Student: How does a binder grip a site where greasy side chains sit among charged ones? It has to cover the hydrocarbon without stranding a charge away from water. My target is a HEPN domain-containing protein from Larkinella, possibly just one domain of it, and my binder is a nanobody, numbered sequentially along its chain.

Target: MFESIRSYFRLNRLAKAIYEAQQNQYPTFVQAAQACHKLIRKTRKDYSIVKHQQDEVYWVVRAKSAKALAQEGHTIL

Starting binder: QVQLVESGGALVQPGGSLRLSCAASGFTFGVALMRWYRQAPGKEREWVAGMLSLDGSTSYEDSVKGRFTISRDDARNTVYLQMNSLKPEDTAVYYCNVQSRSRYWGQGTQVTVSS

Tutor: Every structure and binding outcome here is computed, not measured. In the starting model, the binder's CDR1 and CDR2 loops lie against a helical stretch of the target that includes F29, H37 and R41, while CDR3 reaches target I49, I76 and L77. Binder R35 forms a salt bridge with target D46. We compare each candidate with the parent, the best design so far.

Student: What's the predicted effect of S to I at position 100 on binding?

Tutor: Negative, and strongly so. This CDR3 serine only grazes target F29 and L77, and with isoleucine the model finds no reliable binding arrangement. A branched side chain may disturb the loop, though such slight contacts don't explain the loss.

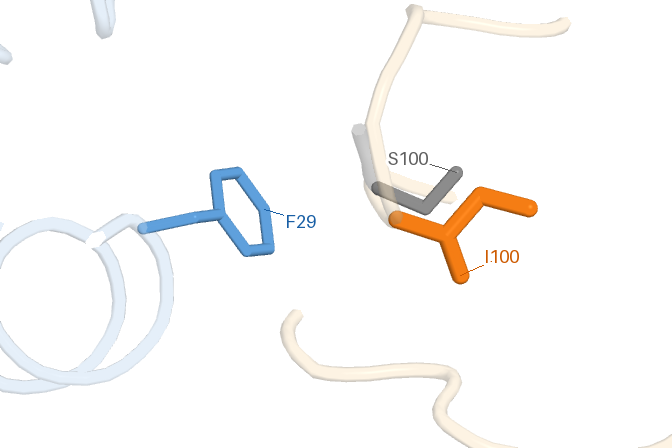
S to I at position 100 near target F29, with the old side chain gray, the new one orange and target residues blue. Throughout, dashed lines are the polar contacts of just the one model drawn; a bond that most other predictions lack is treated as absent in the text.

Student: Tell me if this set compromises binding: S to D at 57, T to V at 58, S to E at 100 and R to K at 103.

Tutor: Yes, predicted binding is compromised, and the candidate has no dependable placement. In the parent, CDR2 residues S57 and T58 hydrogen-bond to target H37 and R41 respectively, and CDR3's R103 rests on target I76 and L77. No single edit can be blamed.

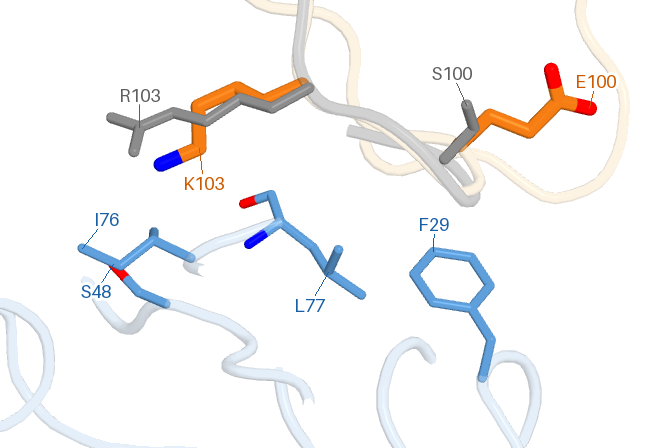
R to K at 103 and S to E at 100, with target F29, S48, I76 and L77.

Student: Evaluate the effect on affinity of L to Y at 33, R to N at 35, S to Y at 59 and S to Y at 100.

Tutor: Predicted affinity decreases sharply, with no trustworthy complex. CDR1 gives up a leucine that lies against target C36 and H37, and the arginine that pairs with target D46. Asparagine cannot replace that charge, but the new tyrosines could also be responsible.

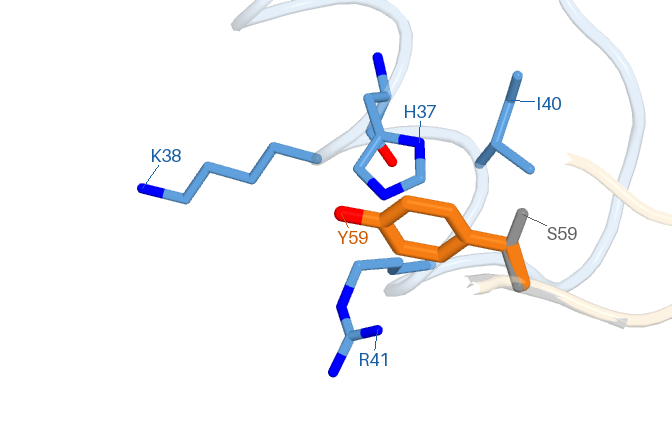
S to Y at 59, overlaid on the parent's pose, with target H37, K38, I40 and R41.

Student: Rate L to F at 52, Q to V at 99 and R to E at 103 as positive, negative or null for affinity.

Tutor: Positive, the predictions say, so this becomes the parent. In CDR2, phenylalanine covers target A33, Q34 and H37, as leucine did. In CDR3, V99 trades glutamine's contact with target I49 and hydrogen bond to target L77 for nonpolar contact with target F29 and L77. Binder E103 touches target L77 but not I76. Extra hydrophobic surface may help, but the edits aren't separated.

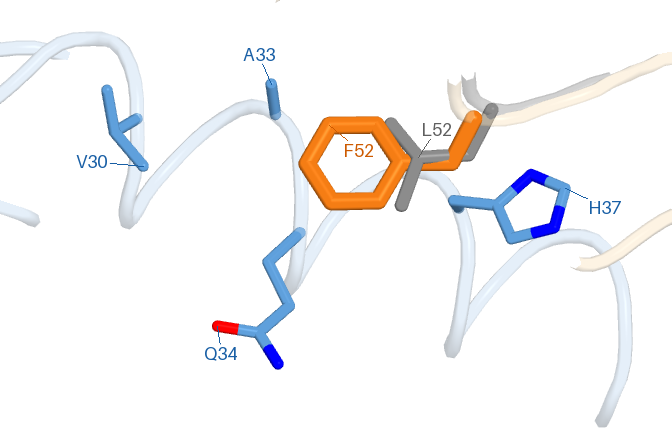
L to F at 52, with target V30, A33, Q34 and H37.

Student: If we swap E to R at position 103, does the binder hold on any differently?

Tutor: Yes, it is predicted to hold on better, and we keep the arginine. Either side chain touches target L77, but binder R101 now also meets target F29. Since L77 ends the modelled chain, its terminal carboxylate may favor a positive neighbor. This also suggests that the previous gain came from positions 52 or 99.

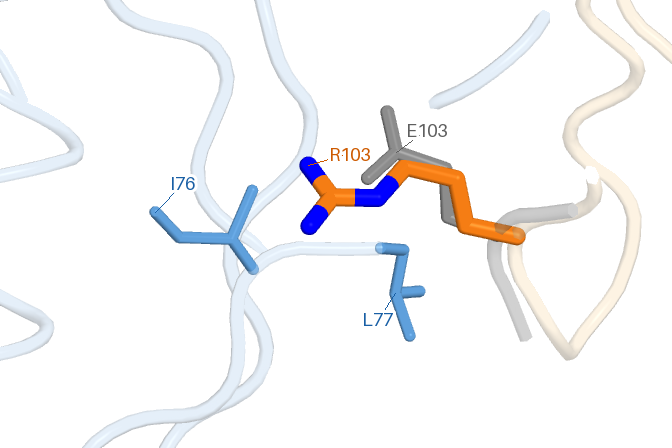
E to R at 103, with target I76 and L77.

Student: What do F to I at 52 and V to M at 99 do to predicted binding, in brief?

Tutor: The effect is very negative. The parent's F52 sits on the target helix around H37, and its V99 on target F29 and L77, whereas this candidate doesn't settle convincingly anywhere. Both edits keep hydrophobic character, so shape may be the problem.

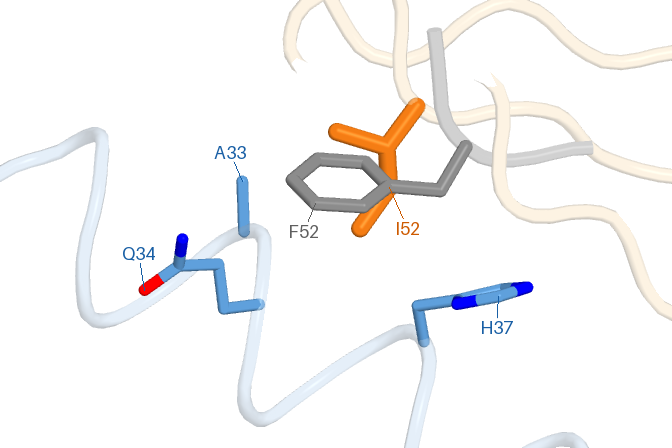
F to I at 52, with target A33, Q34 and H37.

Student: Tell me if binding suffers with A to H at 32, F to I at 52, L to F at 54 and S to Y at 59.

Tutor: It doesn't; predicted binding strengthens, and all these edits carry forward. The binder shifts, with I52 now against target H37, I40 and R41. In CDR2, Y59 stretches across target I40, R44, K45 and D46, hydrogen-bonding to D46, where serine touched I40 and R41. In CDR1, H32 makes new contacts, including hydrogen bonds to target H37. Binder F54 finds no steady partner.

Salt bridges also appear from binder D55 to target R41 and from binder framework E44 to target K67. The credit belongs to the set, and I52's change of fortune suggests that its neighbors matter.

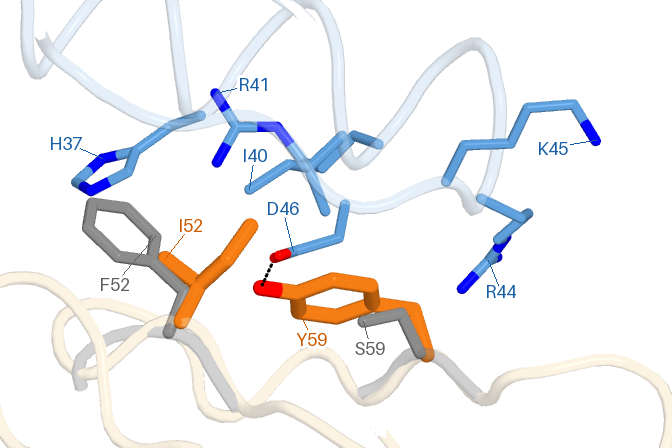
S to Y at 59 and F to I at 52, with the earlier binder overlaid on the candidate's pose beside target H37, I40, R41, R44, K45 and D46.

Student: Evaluate R to A at position 101 for affinity.

Tutor: Computed affinity decreases. This CDR3 arginine lies against target F29, while alanine only skims it. Arginine's long chain and flat, charged tip suit an aromatic ring, and a new contact from binder H32 to that ring apparently doesn't compensate.

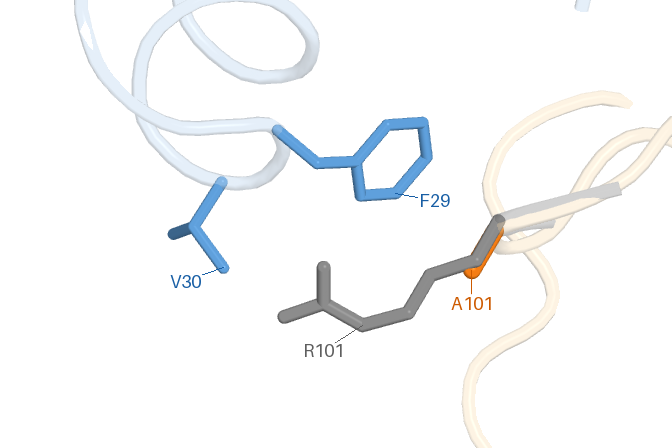
R to A at 101, with target F29 and V30.

Student: Is I to K at position 52 positive, negative or null?

Tutor: Most likely strongly negative, as no credible complex is predicted. Isoleucine nestles against target H37, I40 and R41. Lysine would bring a positive charge into that sheltered spot beside an arginine, which is probably costly.

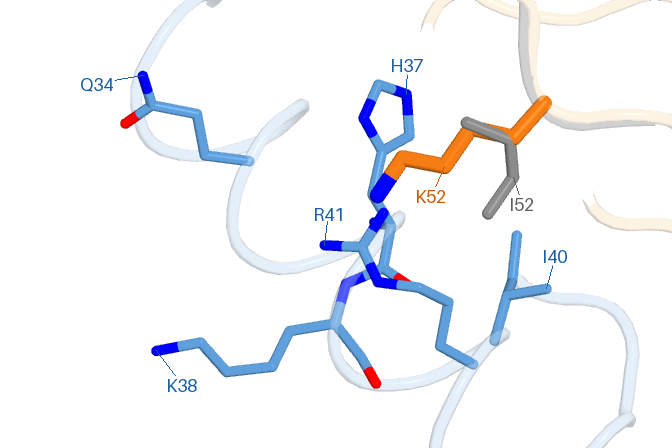
I to K at 52, overlaid on the parent's pose, with target Q34, H37, K38, I40 and R41.

Student: If we swap in R to M at 35, I to V at 52, S to N at 100 and R to H at 103, does the grip change?

Tutor: Yes, the modelled binder loses hold badly and has no clear placement. Methionine cannot reproduce binder R35's salt bridge to target D46 or its side-chain hydrogen bond to the backbone of target Y47. That is a plausible cause, but the shorter residues at 52 and 103 may lose contact too.

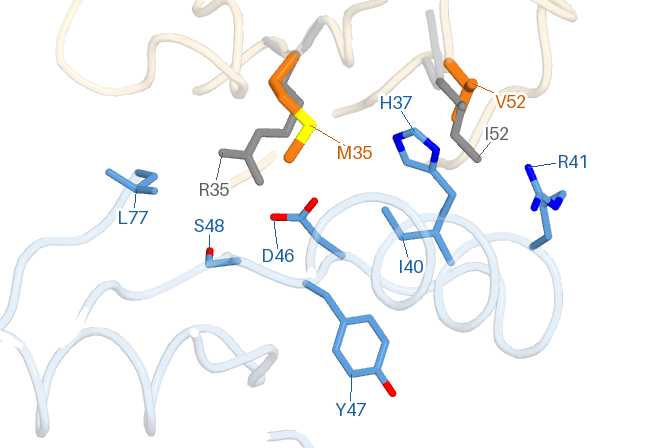
I to V at 52 and R to M at 35, overlaid on the parent's pose, with target H37, I40, R41, D46, Y47, S48 and L77.

Student: What's the expected effect of I to M at 52, V to A at 99, S to D at 100 and R to K at 101?

Tutor: Heavily negative, again without a reliable arrangement. The edits alter the side chains resting on target I40 and F29, shrink a valine already scarcely reaching target L77, and add an acid to CDR3. Their shares of the loss are unknown.

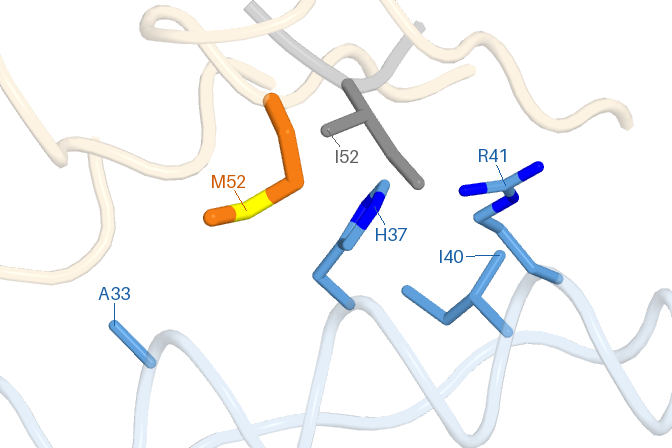
I to M at 52, with target A33, H37, I40 and R41.

Student: Tell me if I to Y at 52 with R to K at 101 compromises binding.

Tutor: Yes, severely, according to the prediction. Lysine still touches target F29, but tyrosine sits on target A33, Q34 and H37, leaving I40 and R41. The binder shifts, and its H32 loses the hydrogen bonds to target H37. The ring may not fit where isoleucine does, although the lysine isn't cleared.

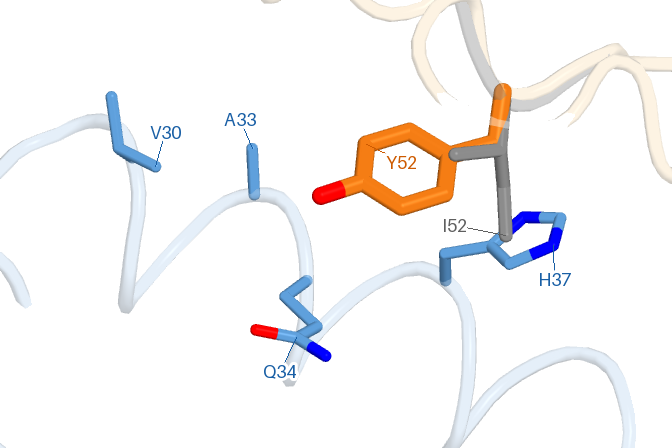
I to Y at 52, with the earlier binder overlaid on the candidate's pose beside target V30, A33, Q34 and H37.

Student: Evaluate the effect on affinity of S to F at 57 and V to M at 99.

Tutor: Predicted affinity increases, making this the parent. Serine only brushes target R41, whereas phenylalanine covers target I40, R41 and R44. Those arginines have hydrocarbon stems that a ring can lie on. Methionine reaches target F29, I49 and L77, where valine made little contact. Either edit or both may help, despite binder H32 losing a hydrogen bond to target H37.

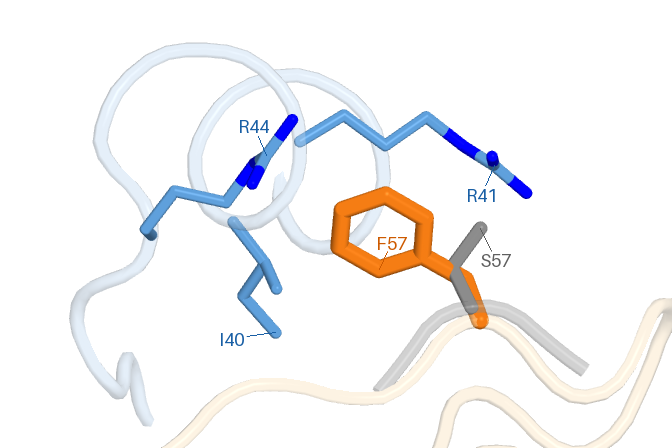
S to F at 57, with target I40, R41 and R44.

Student: How would you rate H to A at position 32?

Tutor: Positive, most likely, and the predicted gain carries forward. Histidine touches target F29, A33 and H37, while alanine, the starting residue, simply makes a backbone hydrogen bond to target H37. Binder M99 exchanges target F29 for S48. A smaller residue may let the surfaces settle together better.

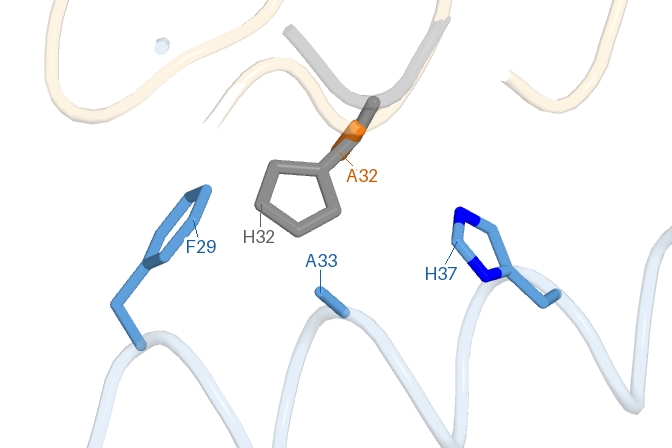
H to A at 32, with target F29, A33 and H37.

Student: If we swap S to Y at position 100, does the binder hold differently?

Tutor: Yes, its predicted hold weakens. Tyrosine only grazes target F29 and L77, just as serine does, so the added bulk buys no interface. The contacts don't explain why it is worse.

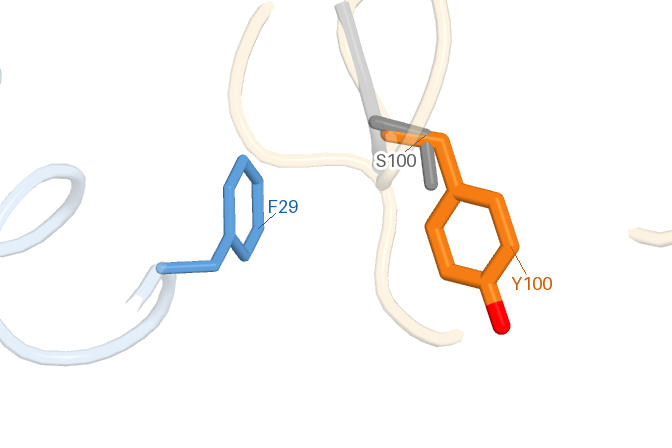
S to Y at 100, with target F29.

Student: What does D to A at position 55 do to modelled binding?

Tutor: Negative, by a wide margin. This CDR2 aspartate forms a salt bridge with target R41, which alanine hardly reaches. With binder I52 and F57 against that arginine, a partner for its charge is probably especially valuable.

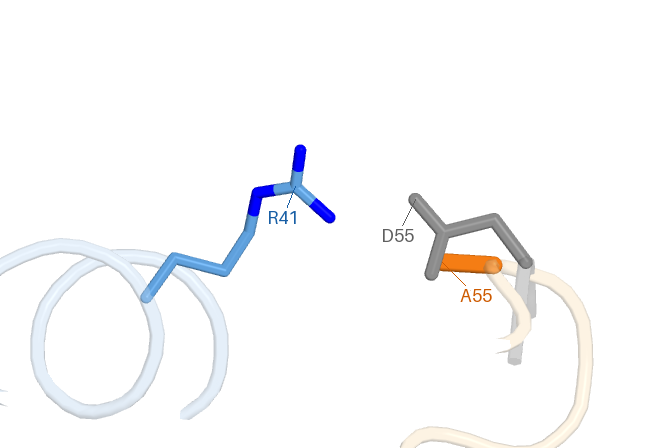
D to A at 55, with target R41.

Student: Tell me if F to Y at 57 and M to D at 99 compromise binding.

Tutor: Yes, predicted binding falls steeply. Tyrosine keeps target I40 and R41 but loses R44. Aspartate abandons methionine's contacts with target S48, I49 and L77, and binder A32 loses its hydrogen bond. A short acid facing a largely nonpolar patch is the likelier culprit, though it isn't tested alone.

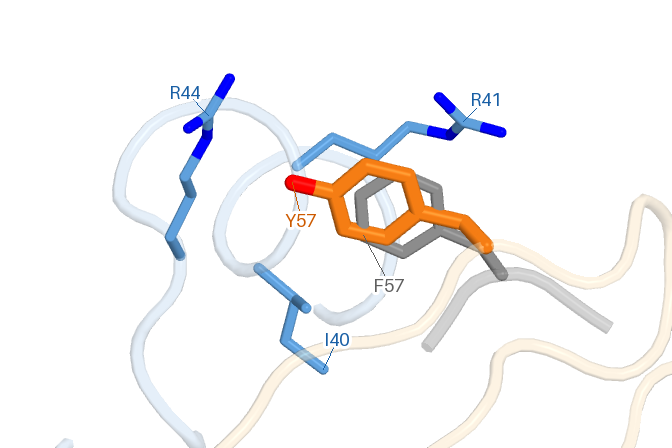
F to Y at 57, with target I40, R41 and R44.

Student: Evaluate G to L at 30, F to M at 54 and Y to F at 59.

Tutor: There is no discernible effect on predicted affinity, so the parent stays. In CDR1, leucine gains a firmer contact with target F29, while position 54 remains peripheral. Binder F59 keeps tyrosine's footprint but loses the hydrogen bond to target D46. The ring seems to matter more than the hydroxyl, unless the edits offset each other.

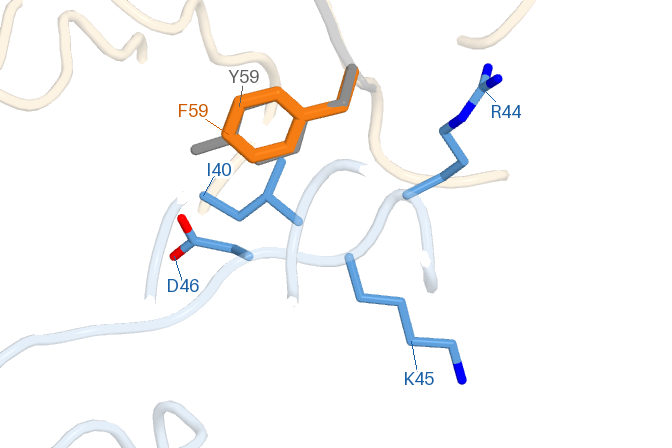
Y to F at 59, with target I40, R44, K45 and D46.

Student: Rate Y to F at 59, S to W at 100 and S to V at 102.

Tutor: Most likely very negative in the model. Binder F59 again keeps the footprint, but neither enlarged CDR3 residue gains a real contact, and binder M99 comes away from target S48 and L77. Since F59 is tolerated in the previous candidate, I suspect the CDR3 edits.

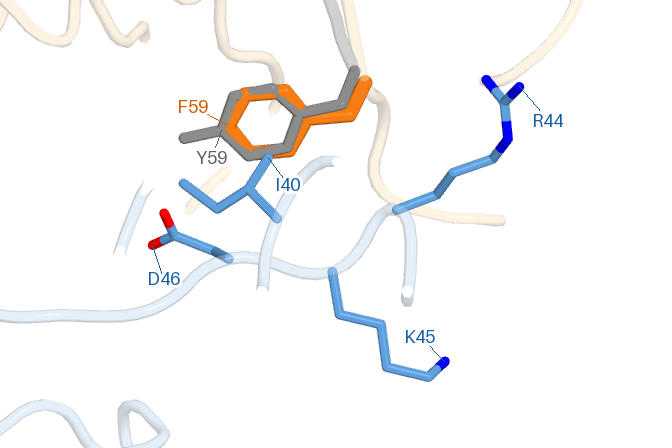
Y to F at 59 in this candidate, with target I40, R44, K45 and D46.

Student: Which design is best overall?

Tutor: The parent made by restoring alanine at 32. It is predicted to bind far better than the start, with a confidently modelled interface. It differs from the start by L to I at 52, L to F at 54, S to F at 57, S to Y at 59 and Q to M at 99.

Final binder: QVQLVESGGALVQPGGSLRLSCAASGFTFGVALMRWYRQAPGKEREWVAGMISFDGFTYYEDSVKGRFTISRDDARNTVYLQMNSLKPEDTAVYYCNVMSRSRYWGQGTQVTVSS

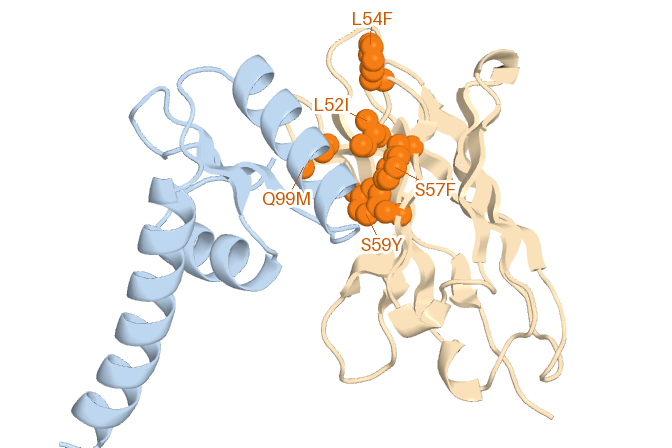
The whole final complex, with the target pale blue, the binder pale orange and side chains that differ from the start as orange spheres.

Student: What does this target want from a binder?

Tutor: The predictions favor hydrophobic cover with charged partners alongside. On the binder, that means isoleucine at 52 and aromatic rings at 57 and 59, spread over target H37, I40, R41 and R44. Binder D55 pairs with target R41, and binder R35 with target D46, though only the aspartate is tested alone. In CDR3, they favor methionine at 99 against target I49 and L77, arginine at 101 on target F29, and arginine at 103 by target I76 and L77.

They also favor keeping binder positions 32 and 100 small. Avoid lysine at 52, bulk at 100, stripping the charge from 55, and probably acids at 99 and 103. Judge each side chain alongside its neighbors, because I52 and M99 fare badly in one setting yet both belong to the best predicted design.